# Designing an antibody Fv against peroxiredoxin

Target, peroxiredoxin: MAEKCGIICNGTEPKNVYPTFIIGSTAASLGYEVVLFFIPGGGKAMEKGFLEEMSKAHENMPDLLDMLEAIKETGGKILTCELVTKLGIVKKEDLRDDTRIVSAAEFLGEIAGADITFAF

Starting Fv, heavy (VH) and light (VL) chains: VH: EVQLQESGPSLVKPSQTLSLTCSVTGDSVSNMSWNWIRKFPGNKLEYMGYIDILDMTYYNPSLESRISITRDTSKNQYYLQLNSVTTEDTATYFCARINTKSPSDYWGQGTTLTVSS VL: QAVVTQESALTTSPGETVTLTCRSSTGSVAGLRRTNWVQEKPDHLFTGLIGGTSNRAPGVPARFSGSLIGDKAALTITGAQTEDEAIYFCALRRAFRWVFGGGTKLTVL

Computed backbone of the complex, before any changes:
């Protein structure tokens, strides 16, 4: 039985984005089913090009694209709250292809019974 | 300028453990990611693994049961240990700093290891 | 596991344009799969040419360029020179590791 790790990201600064991906990719490597959820304060992190530019700007940090790919390879889910698009924070067509728009109810369903959860 | 230099034995017997050292100048091993690669006879390259800034290690799945990569920041060195070697481990071993974000790759000159009984 | 395929050998002439390709058995090399190109000359001299699929390393001649062509990564040498005779490896980034191609031996006659 795979244990679940749910992570909410509510910011777009390195101090929000890096812990989200470091904890997420580490949990994936430890066998957790990982679910990331980007809510309005963190929604711009799911805009096309954002993670790429942040990774370039922080050369001594772990590679954000590696961590994203690692989470996806284990079947982890990269979710964006529907409010991010409804509030105009990121246009639907500008979201990266690896994220799926969901409601808060859908997110809670995905992490039902989670053993550990984080918010950054 | 970043320079990497491999050192270690040139001959190891089967079933023994290979231990190699990479000495780094021009950068700190506490920064970035530090890799080991080997080149077999016949010119095939195999990526072995690396150690990252957080001391997390990532290994080629084919080697995972036998490989260990570590570092010593006080000596500015990082290390490869490969257990239970066979003649199929005969290769030239390289340490390298390979960047995923910019084109600033640095390779050592390589050290040739032969596994022979 | 992913297999990265390159042409085994190519022959060109000085002044000609030659393109080397790199493809993955697991799909397109676009997106998260960044490609590096390295040149190997005699005595195990490895020189990084291209990183991040298209970014030329400092000091590398402008005749070397990296790109995507369809679902493949490509290294193009525009105006090949005799000193470009070497073995060229591509390396695909796959979450926390590199997967090397078999290398292309480029002969410049």
């Amino acid at each position: 039985m795979a244990e679940k790790c749910g992570i909410i990201c509510n910011g777009t600064e390195p101090k929000n984005v890096y812990p989200t991906f470091i904890i997420g990719s580490t949990a994936a490597s430890l066998g957790y089913e990982v679910v990331l959820f980007f809510i309005p304060g963190g929604g711009k992190a799911m805009e096309k090009g954002f993670l790429e530019e942040m990774s370039k700007a922080h050369e001594n940090m772990p590679d954000l694209l590696d961590m994203l790919e690692a989470i996806k390879e284990t079947g982890g889910k990269i979710l964006t709250c529907e409010l991010v698009t409804k509030l105009g924070i990121v246009k639907k067509e500008d979201l990266r292809d690896d994220t799926r728009i969901v409601s808060a109810a859908e997110f809670l369903g995905e992490i039902a019974g989670a053993d550990i959860t984080f918010a950054f | 300028e970043v320079q990497l230099q491999e050192s270690g034995p040139s001959l190891v017997k089967p079933s023994q453990t290979l231990s190699l050292t990479c000495s780094v100048t021009g950068d700190s091993v506490s920064n970035m990611s530090w890799n080991w690669i080997r080149k077999f006879p016949g010119n095939k390259l195999e990526y072995m693994g690396y150690i990252d800034i957080l001391d997390m290690t990532y290994y080629n799945p084919s080697l995972e049961s036998r490989i260990s990569i570590t570092r010593d920041t006080s000596k500015n060195q990082y290390y490869l240990q490969l257990n239970s070697v066979t003649t199929e481990d005969t290769a030239t071993y390289f340490c390298a700093r390979i960047n995923t974000k910019s084109p600033s790759d640095y390779w050592g000159q390589g050290t040739t290891l032969t596994v022979s009984s | 596991q992913a297999v990265v395929t390159q042409e085994s050998a190519l022959t060109t002439s000085p002044g000609e344009t030659v393109t080397l390709t790199c493809r993955s058995s697991t799909g397109s090399v676009a997106g998260l799969r960044r490609t590096n190109w390295v040149q190997e000359k005699p005595d195990h001299l490895f020189t990084g040419l291209i990183g991040g699929t298209s970014n030329r390393a400092p000091g590398v001649p402008a005749r070397f360029s990296g790109s995507l062509i369809g679902d493949k990564a490509a290294l193009t040498i525009t105006g090949a020179q005799t000193e470009d005779e070497a073995i060229y490896f591509c390396a695909l980034r796959r979450a926390f590791r590199w997967v090397f191609g078999g290398g292309t031996k480029l002969t410049v006659l």

The site is an acidic patch made of a loop, H58 to D63, and the helical segments on either side. Residues are numbered sequentially along each chain, and those labelled heavy or light are the antibody's; all others are the target's.

At the start, the heavy chain covers the loop, with heavy K101 hydrogen bonding to its backbone. The light chain faces the following helix, where light R34, R93 and R94 pair with acidic side chains and light F96 lies against D66, M67 and A70. All structures and binding outcomes here are computed predictions, and none has been measured in an assay.

## Round 1

Heavy T100→Y with light L32→N, R34→V and R93→K makes predicted binding far weaker. The variant has no reliable pose. Previously, heavy T100 hydrogen bonded to D63, light R34 paired with D63 and D66, light R93 paired with D66, and light L32 touched the helix. Disturbing so many partners of the aspartates is a plausible cause. The starting design remains the running best.

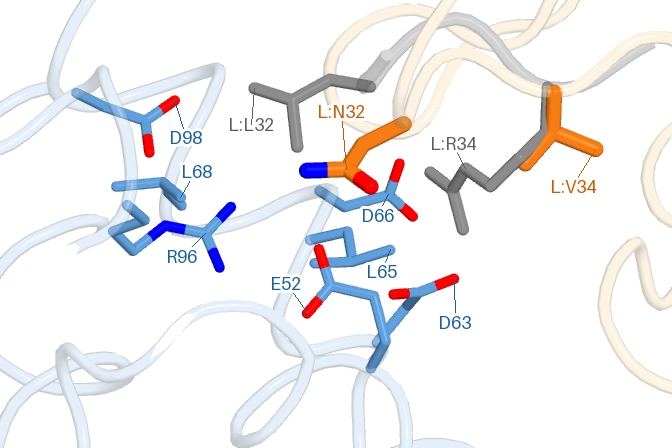
Light L32→N and R34→V, laid onto the earlier pose near D63, L65, D66 and L68, with old side chains gray, new ones orange and target residues blue. Only one of the repeated predictions is pictured each time, with dashes for its possible hydrogen bonds; some don't hold up in repeat predictions, and the text doesn't count them.

## Round 2

With heavy N31→D, M32→H and I53→V plus light A95→L, predicted affinity falls. The original heavy residues rest on E59 and N60, and light A95 on E69 and A70. An added acid near E59 or extra bulk against the helix could be responsible, but the pose is too uncertain to say. None is kept.

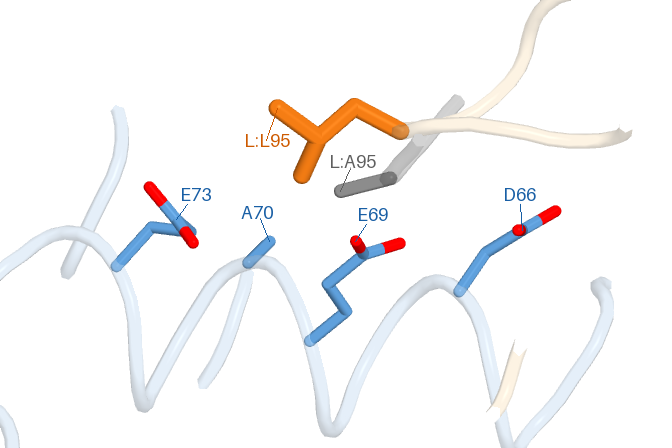
Light A95→L beside D66, E69, A70 and E73.

## Round 3

Heavy S102→P and light R94→S are predicted to diminish binding sharply. No dependable pose emerges. Serine cannot reproduce the salt bridge from light R94 to E73, and although heavy S102 has no stable contact, proline there may distort the backbone next to heavy K101. Both are discarded.

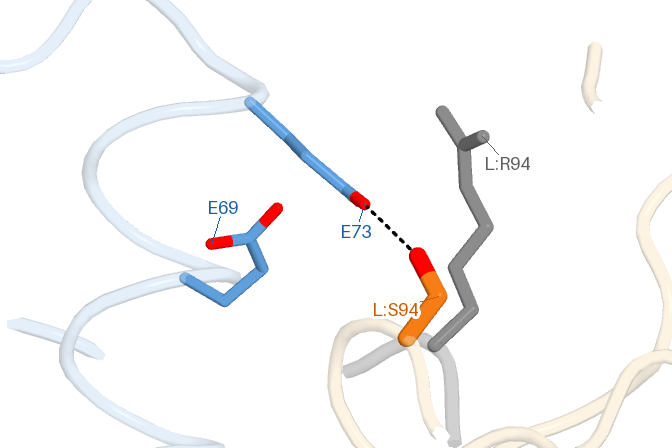
Light R94→S with E69 and E73.

## Round 4

For heavy I53→V and light N55→E, the predicted effect is positive. Light N55 had no lasting contact, whereas the glutamate forms a salt bridge with K56, a basic residue at the edge of this acidic patch. Heavy I53 touched N60; the smaller valine also meets M61 and P62. Heavy M32 gains a backbone hydrogen bond to N60, while light L32 leaves L65 and E69.

Either the new charge pair or a closer fit to the loop could explain the gain. Both mutations enter the running best.

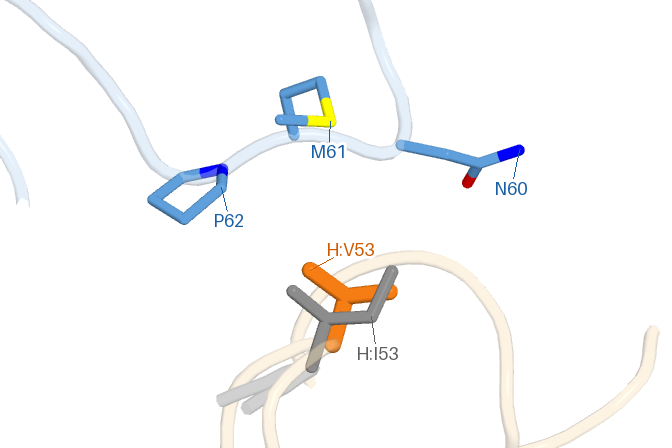
Heavy I53→V against N60, M61 and P62.

## Round 5

Predicted binding is weaker with heavy T100→H and light R34→Q. Histidine keeps the hydrogen bond to D63, but the neutral glutamine loses the arginine's salt bridges to D63 and D66 and its contact with L65. Heavy M32 also lets go of E59 and N60. A new salt bridge from light R97 to E73 apparently does not compensate, and the running best stands.

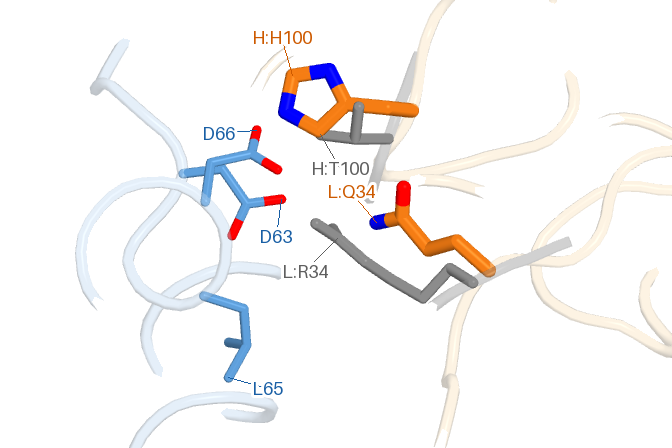
Heavy T100→H and light R34→Q around D63, L65 and D66.

## Round 6

Heavy Y50→R, L54→I, M56→V and T100→V bring a steep fall in predicted affinity. The variant cannot be placed with confidence. Valine lacks the hydroxyl that heavy T100 offers D63, and isoleucine changes the shape presented to P62. Heavy Y50 only grazed D66 and heavy M56 had no regular partner, so any harm there may be indirect. The set is dropped.

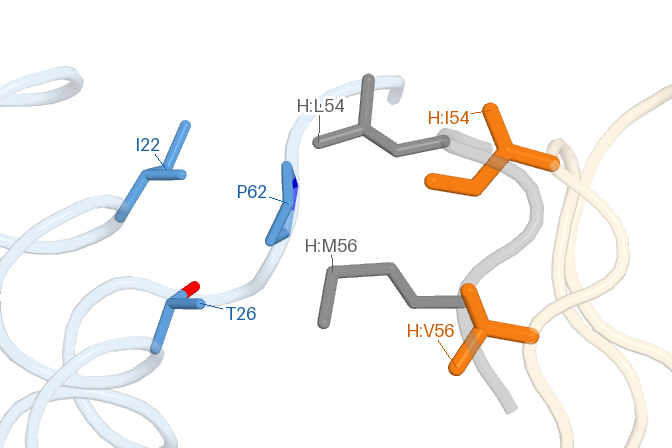
Heavy L54→I and M56→V with I22, T26 and P62.

## Round 7

Heavy N31→L and light A95→G have a strongly negative predicted effect. Leucine still touches N60, as the asparagine did. Light A95 lay against E69 and A70 and made a backbone hydrogen bond to E69, but glycine merely brushes E69.

Other links go too: heavy M32 to N60, light R33 to E69, and the light F96 backbone to D66. A more flexible CDR-L3 may hold the helix less well. Neither mutation is retained.

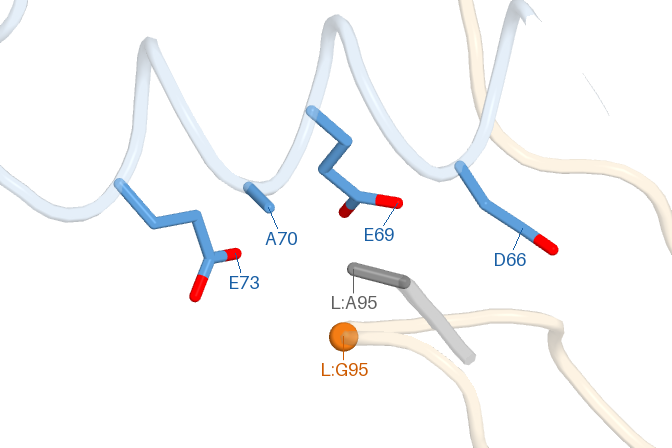
Light A95→G facing D66, E69, A70 and E73.

## Round 8

Combining heavy V53→T with light R33→W, E55→T and A95→Y leaves predicted binding much weaker. There is no trustworthy pose to inspect. The mutations remove the charges that paired light R33 with E69 and light E55 with K56, add polarity against M61 and P62, and put a large ring where alanine met the helix. Any could contribute, and the running best is unchanged.

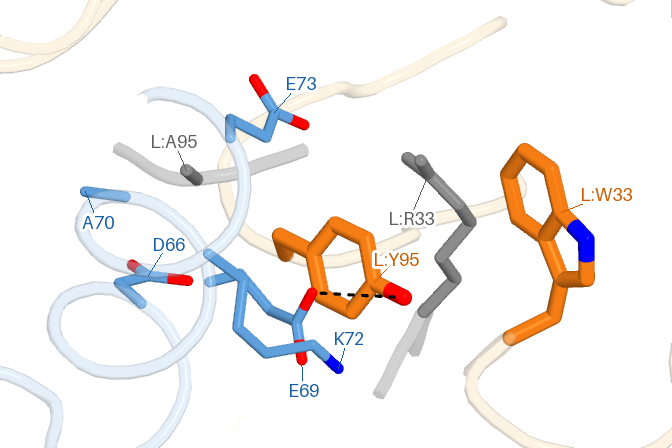
Light A95→Y and R33→W near D66, E69, A70, K72 and E73.

## Round 9

Predicted affinity falls with heavy N99→Y and light L32→R. Unlike the leucine, which had no settled contact, the arginine reaches E69 and D98, forming a salt bridge with E69, but it also sits close to the positive K72. Tyrosine swaps a glancing contact with E59 for one with K56, and heavy T100 loses its hydrogen bond to D63. Repulsion and a disturbed CDR-H3 may outweigh the new pairing. Both are set aside.

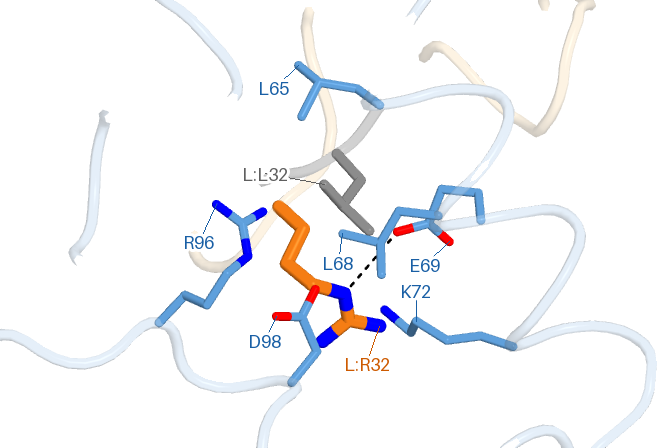
Light L32→R among L65, L68, E69, K72, R96 and D98.

## Round 10

Heavy D52→E with light L32→R, R33→Y and F96→V is predicted to diminish binding greatly. Valine touches only D66, giving up the phenylalanine's contacts with M67 and A70 and its backbone hydrogen bond. Tyrosine loses the light R33 salt bridge to E69, the new arginine finds no partner this time, and heavy E52 just skims P62. A poorer hold on the helix is the likely cost, and nothing carries forward.

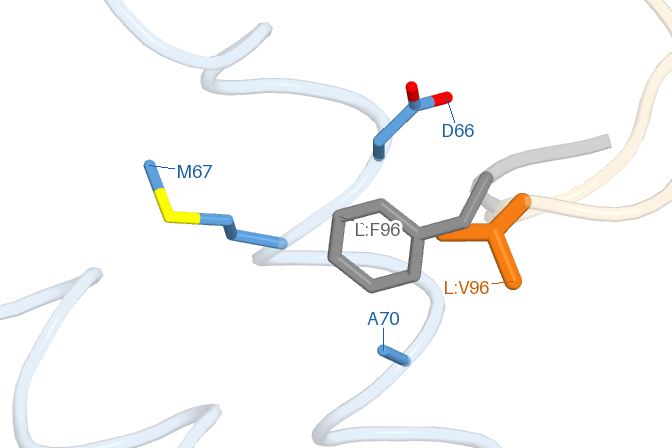
Light F96→V against D66, M67 and A70.

## Round 11

After heavy N99→R and light E55→S, predicted binding is far weaker. The arginine turns a marginal contact with E59 into a salt bridge, while serine gives up the bridge to K56. Heavy M32 loses E59 and N60, and heavy V53 loses M61. Trading one charge pair for another seems a poor exchange when the fit to the loop suffers. The round 4 design remains the running best.

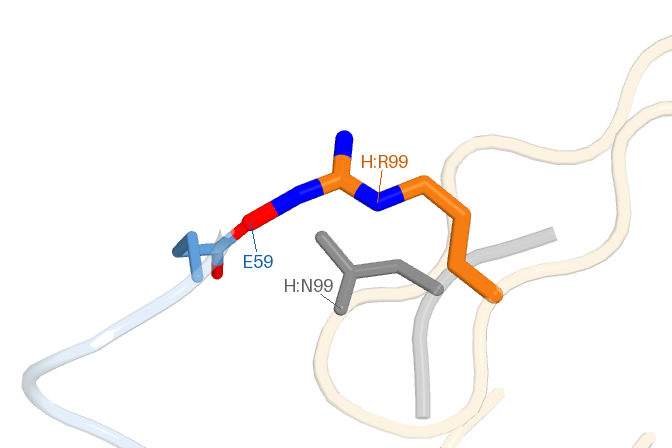
Heavy N99→R beside E59.

## Round 12

Heavy L54→P and light A95→P are predicted to boost binding. Light P95 keeps the contacts with E69 and A70 and adds E73, though the backbone hydrogen bond to E69 is gone. Heavy P54 no longer reaches P62, and heavy V53 slips off N60 and M61, while heavy K101 gains a hydrogen bond to the S55 backbone.

A compact, rigid proline may suit the helix face, in contrast to glycine, but its effect is not isolated. The pair becomes part of the running best.

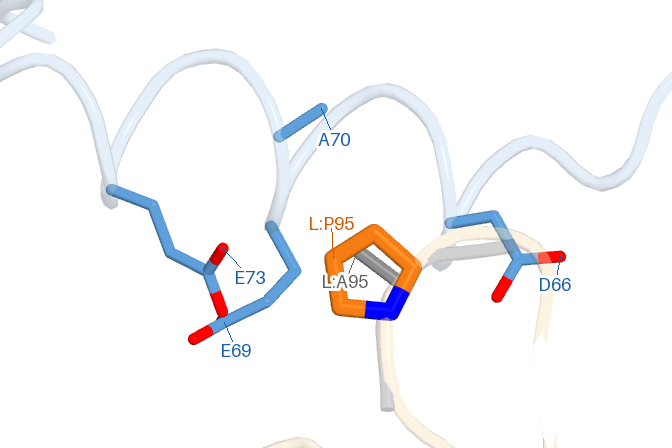
Light A95→P against D66, E69, A70 and E73.

## Round 13

The predicted effect of heavy M32→R and P54→L is negative. Where methionine simply rested on E59, arginine forms a salt bridge with it and hydrogen bonds to N60. The restored leucine touches P62 again and heavy V53 regains N60 and M61, although heavy K101 loses its bond to the S55 backbone. These mostly added contacts do not explain the decline. The running best stays as it is.

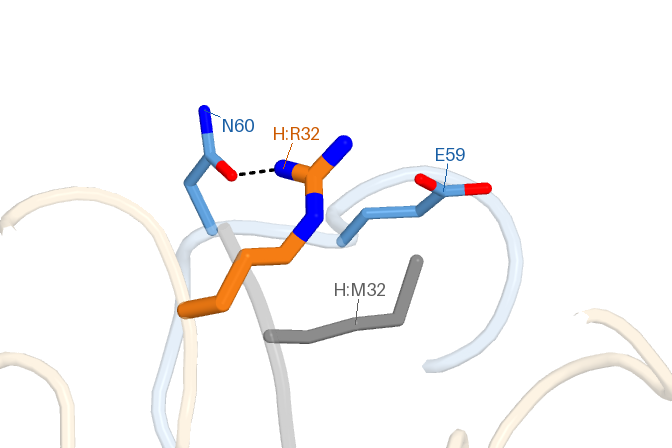
Heavy M32→R with E59 and N60.

## Round 14

With heavy P54→L and light G31→A, T53→A and R94→K, predicted affinity rises. Leucine returns to P62, heavy M32 and V53 re-engage N60, and heavy K101 bonds to the backbone of E59 in place of S55. Light K94 keeps the arginine's salt bridge to E73 but not the one to E69. Neither light 31 nor light 53 has a stable target contact before or after.

Heavy P54→L appears in both this round and the last, which suggests that heavy M32→R was the liability there, though the light mutations could also make the difference. All four join the running best.

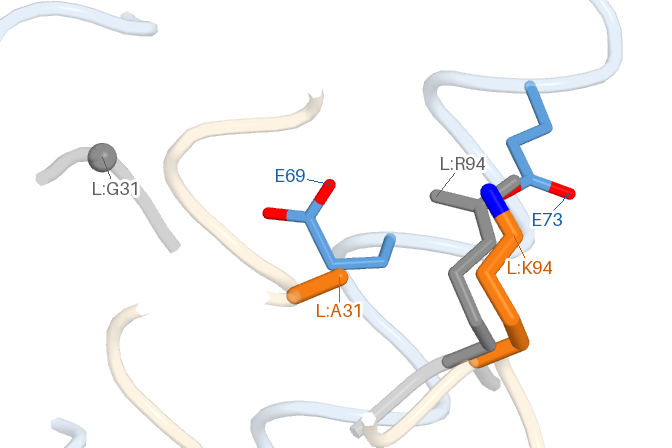
Light R94→K and G31→A near E69 and E73.

## Round 15

Heavy M32→I and T100→V with light E55→Y and R93→K send predicted affinity sharply down. No convincing pose is found. Each replaced residue had a partner: E59 and N60, D63, K56 and D66, respectively. Losing the hydroxyl and the negative charge probably matters, and lysine may not match arginine's reach to D66. None is adopted.

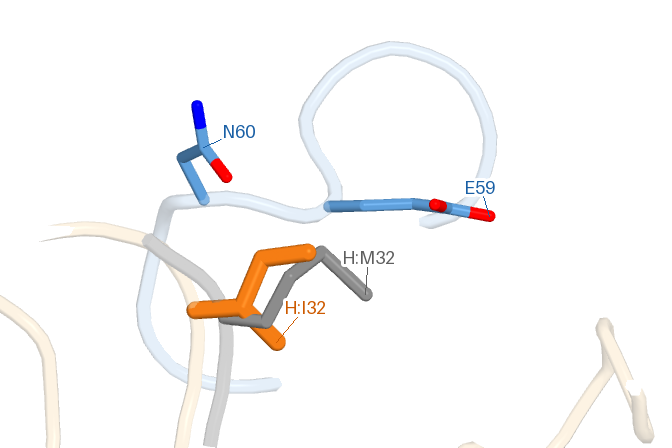
Heavy M32→I next to E59 and N60.

## Round 16

Predicted binding is much weaker for heavy D52→V and light F96→P. The pose is again unreliable. Heavy D52 has no consistent target contact, so suspicion falls mainly on losing the aromatic ring that covers D66, M67 and A70. A second consecutive proline could also reshape CDR-L3. The running best is kept.

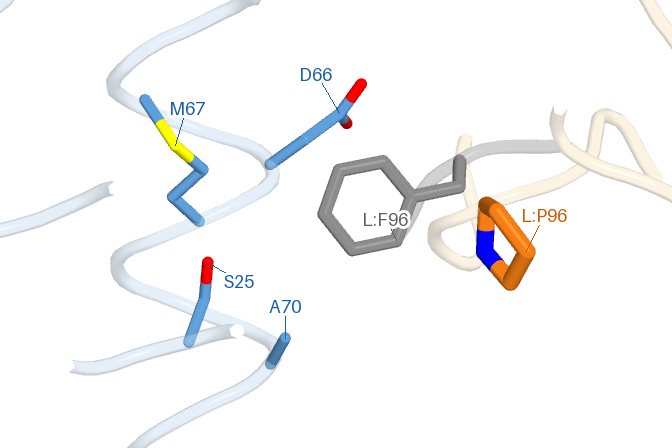
Light F96→P, laid onto the earlier pose, with S25, D66, M67 and A70.

## Round 17

Heavy N99→Y and S102→N with light R93→Q and F96→G give a large negative predicted effect. The variant has no well-defined pose. The original heavy residues only skirt the target, but the light mutations remove both a salt bridge to D66 and the ring over M67 and A70, which probably undermines the hold on the helix. The set is discarded.

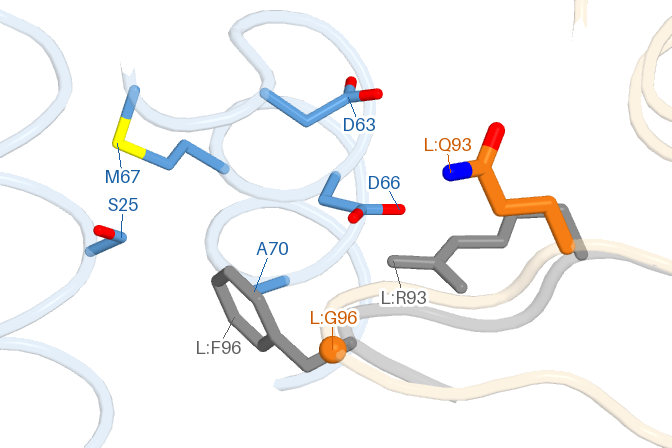
Light F96→G and R93→Q, laid onto the earlier pose, with S25, D63, D66, M67 and A70.

## The best design

The round 14 design is the best overall, with a confidently modelled interface and far stronger predicted binding than the start. It carries heavy I53→V and light G31→A, T53→A, N55→E, R94→K and A95→P.

Final Fv: VH: EVQLQESGPSLVKPSQTLSLTCSVTGDSVSNMSWNWIRKFPGNKLEYMGYIDVLDMTYYNPSLESRISITRDTSKNQYYLQLNSVTTEDTATYFCARINTKSPSDYWGQGTTLTVSS VL: QAVVTQESALTTSPGETVTLTCRSSTGSVAALRRTNWVQEKPDHLFTGLIGGASERAPGVPARFSGSLIGDKAALTITGAQTEDEAIYFCALRKPFRWVFGGGTKLTVL

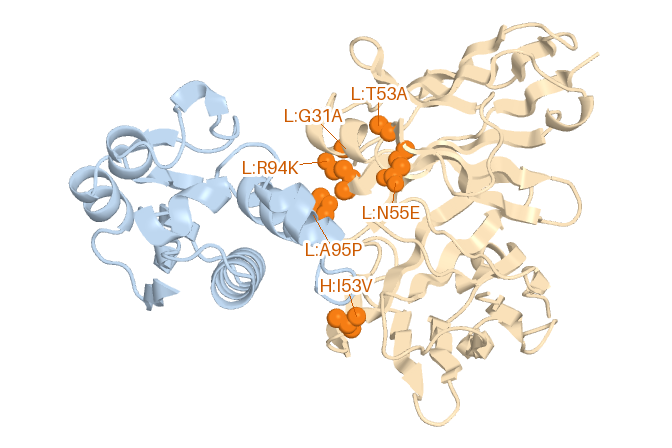
The final complex, target in pale blue and antibody in pale orange, with side chains that differ from the start as orange spheres.

## What this target wants

Mutations always came in groups, so preferences at single positions are inferences. Along the acidic face, the predictions favor well-placed positive charges: arginine at light 34 for D63 and D66, arginine at light 93 for D66, and lysine or arginine at light 94 for E73. They also favor an opposite charge, light E55, for K56. Against the helix, they prefer a compact proline at light 95 and the large hydrophobic ring of light F96 over M67 and A70.

On the loop, the favored arrangement has heavy N31 against N60, nonpolar heavy M32, V53 and L54 along E59 to P62, and the small polar heavy T100 bonded to D63. Heavy K101, never mutated, binds the loop backbone.

The predictions argue against shrinking light F96, placing glycine or bulky side chains at light 95, and stripping the established charge pairs. They also discourage adding arginine simply because an acid is nearby: at heavy 32, heavy 99 and light 32 it can form a new salt bridge, yet each such variant has weaker predicted binding.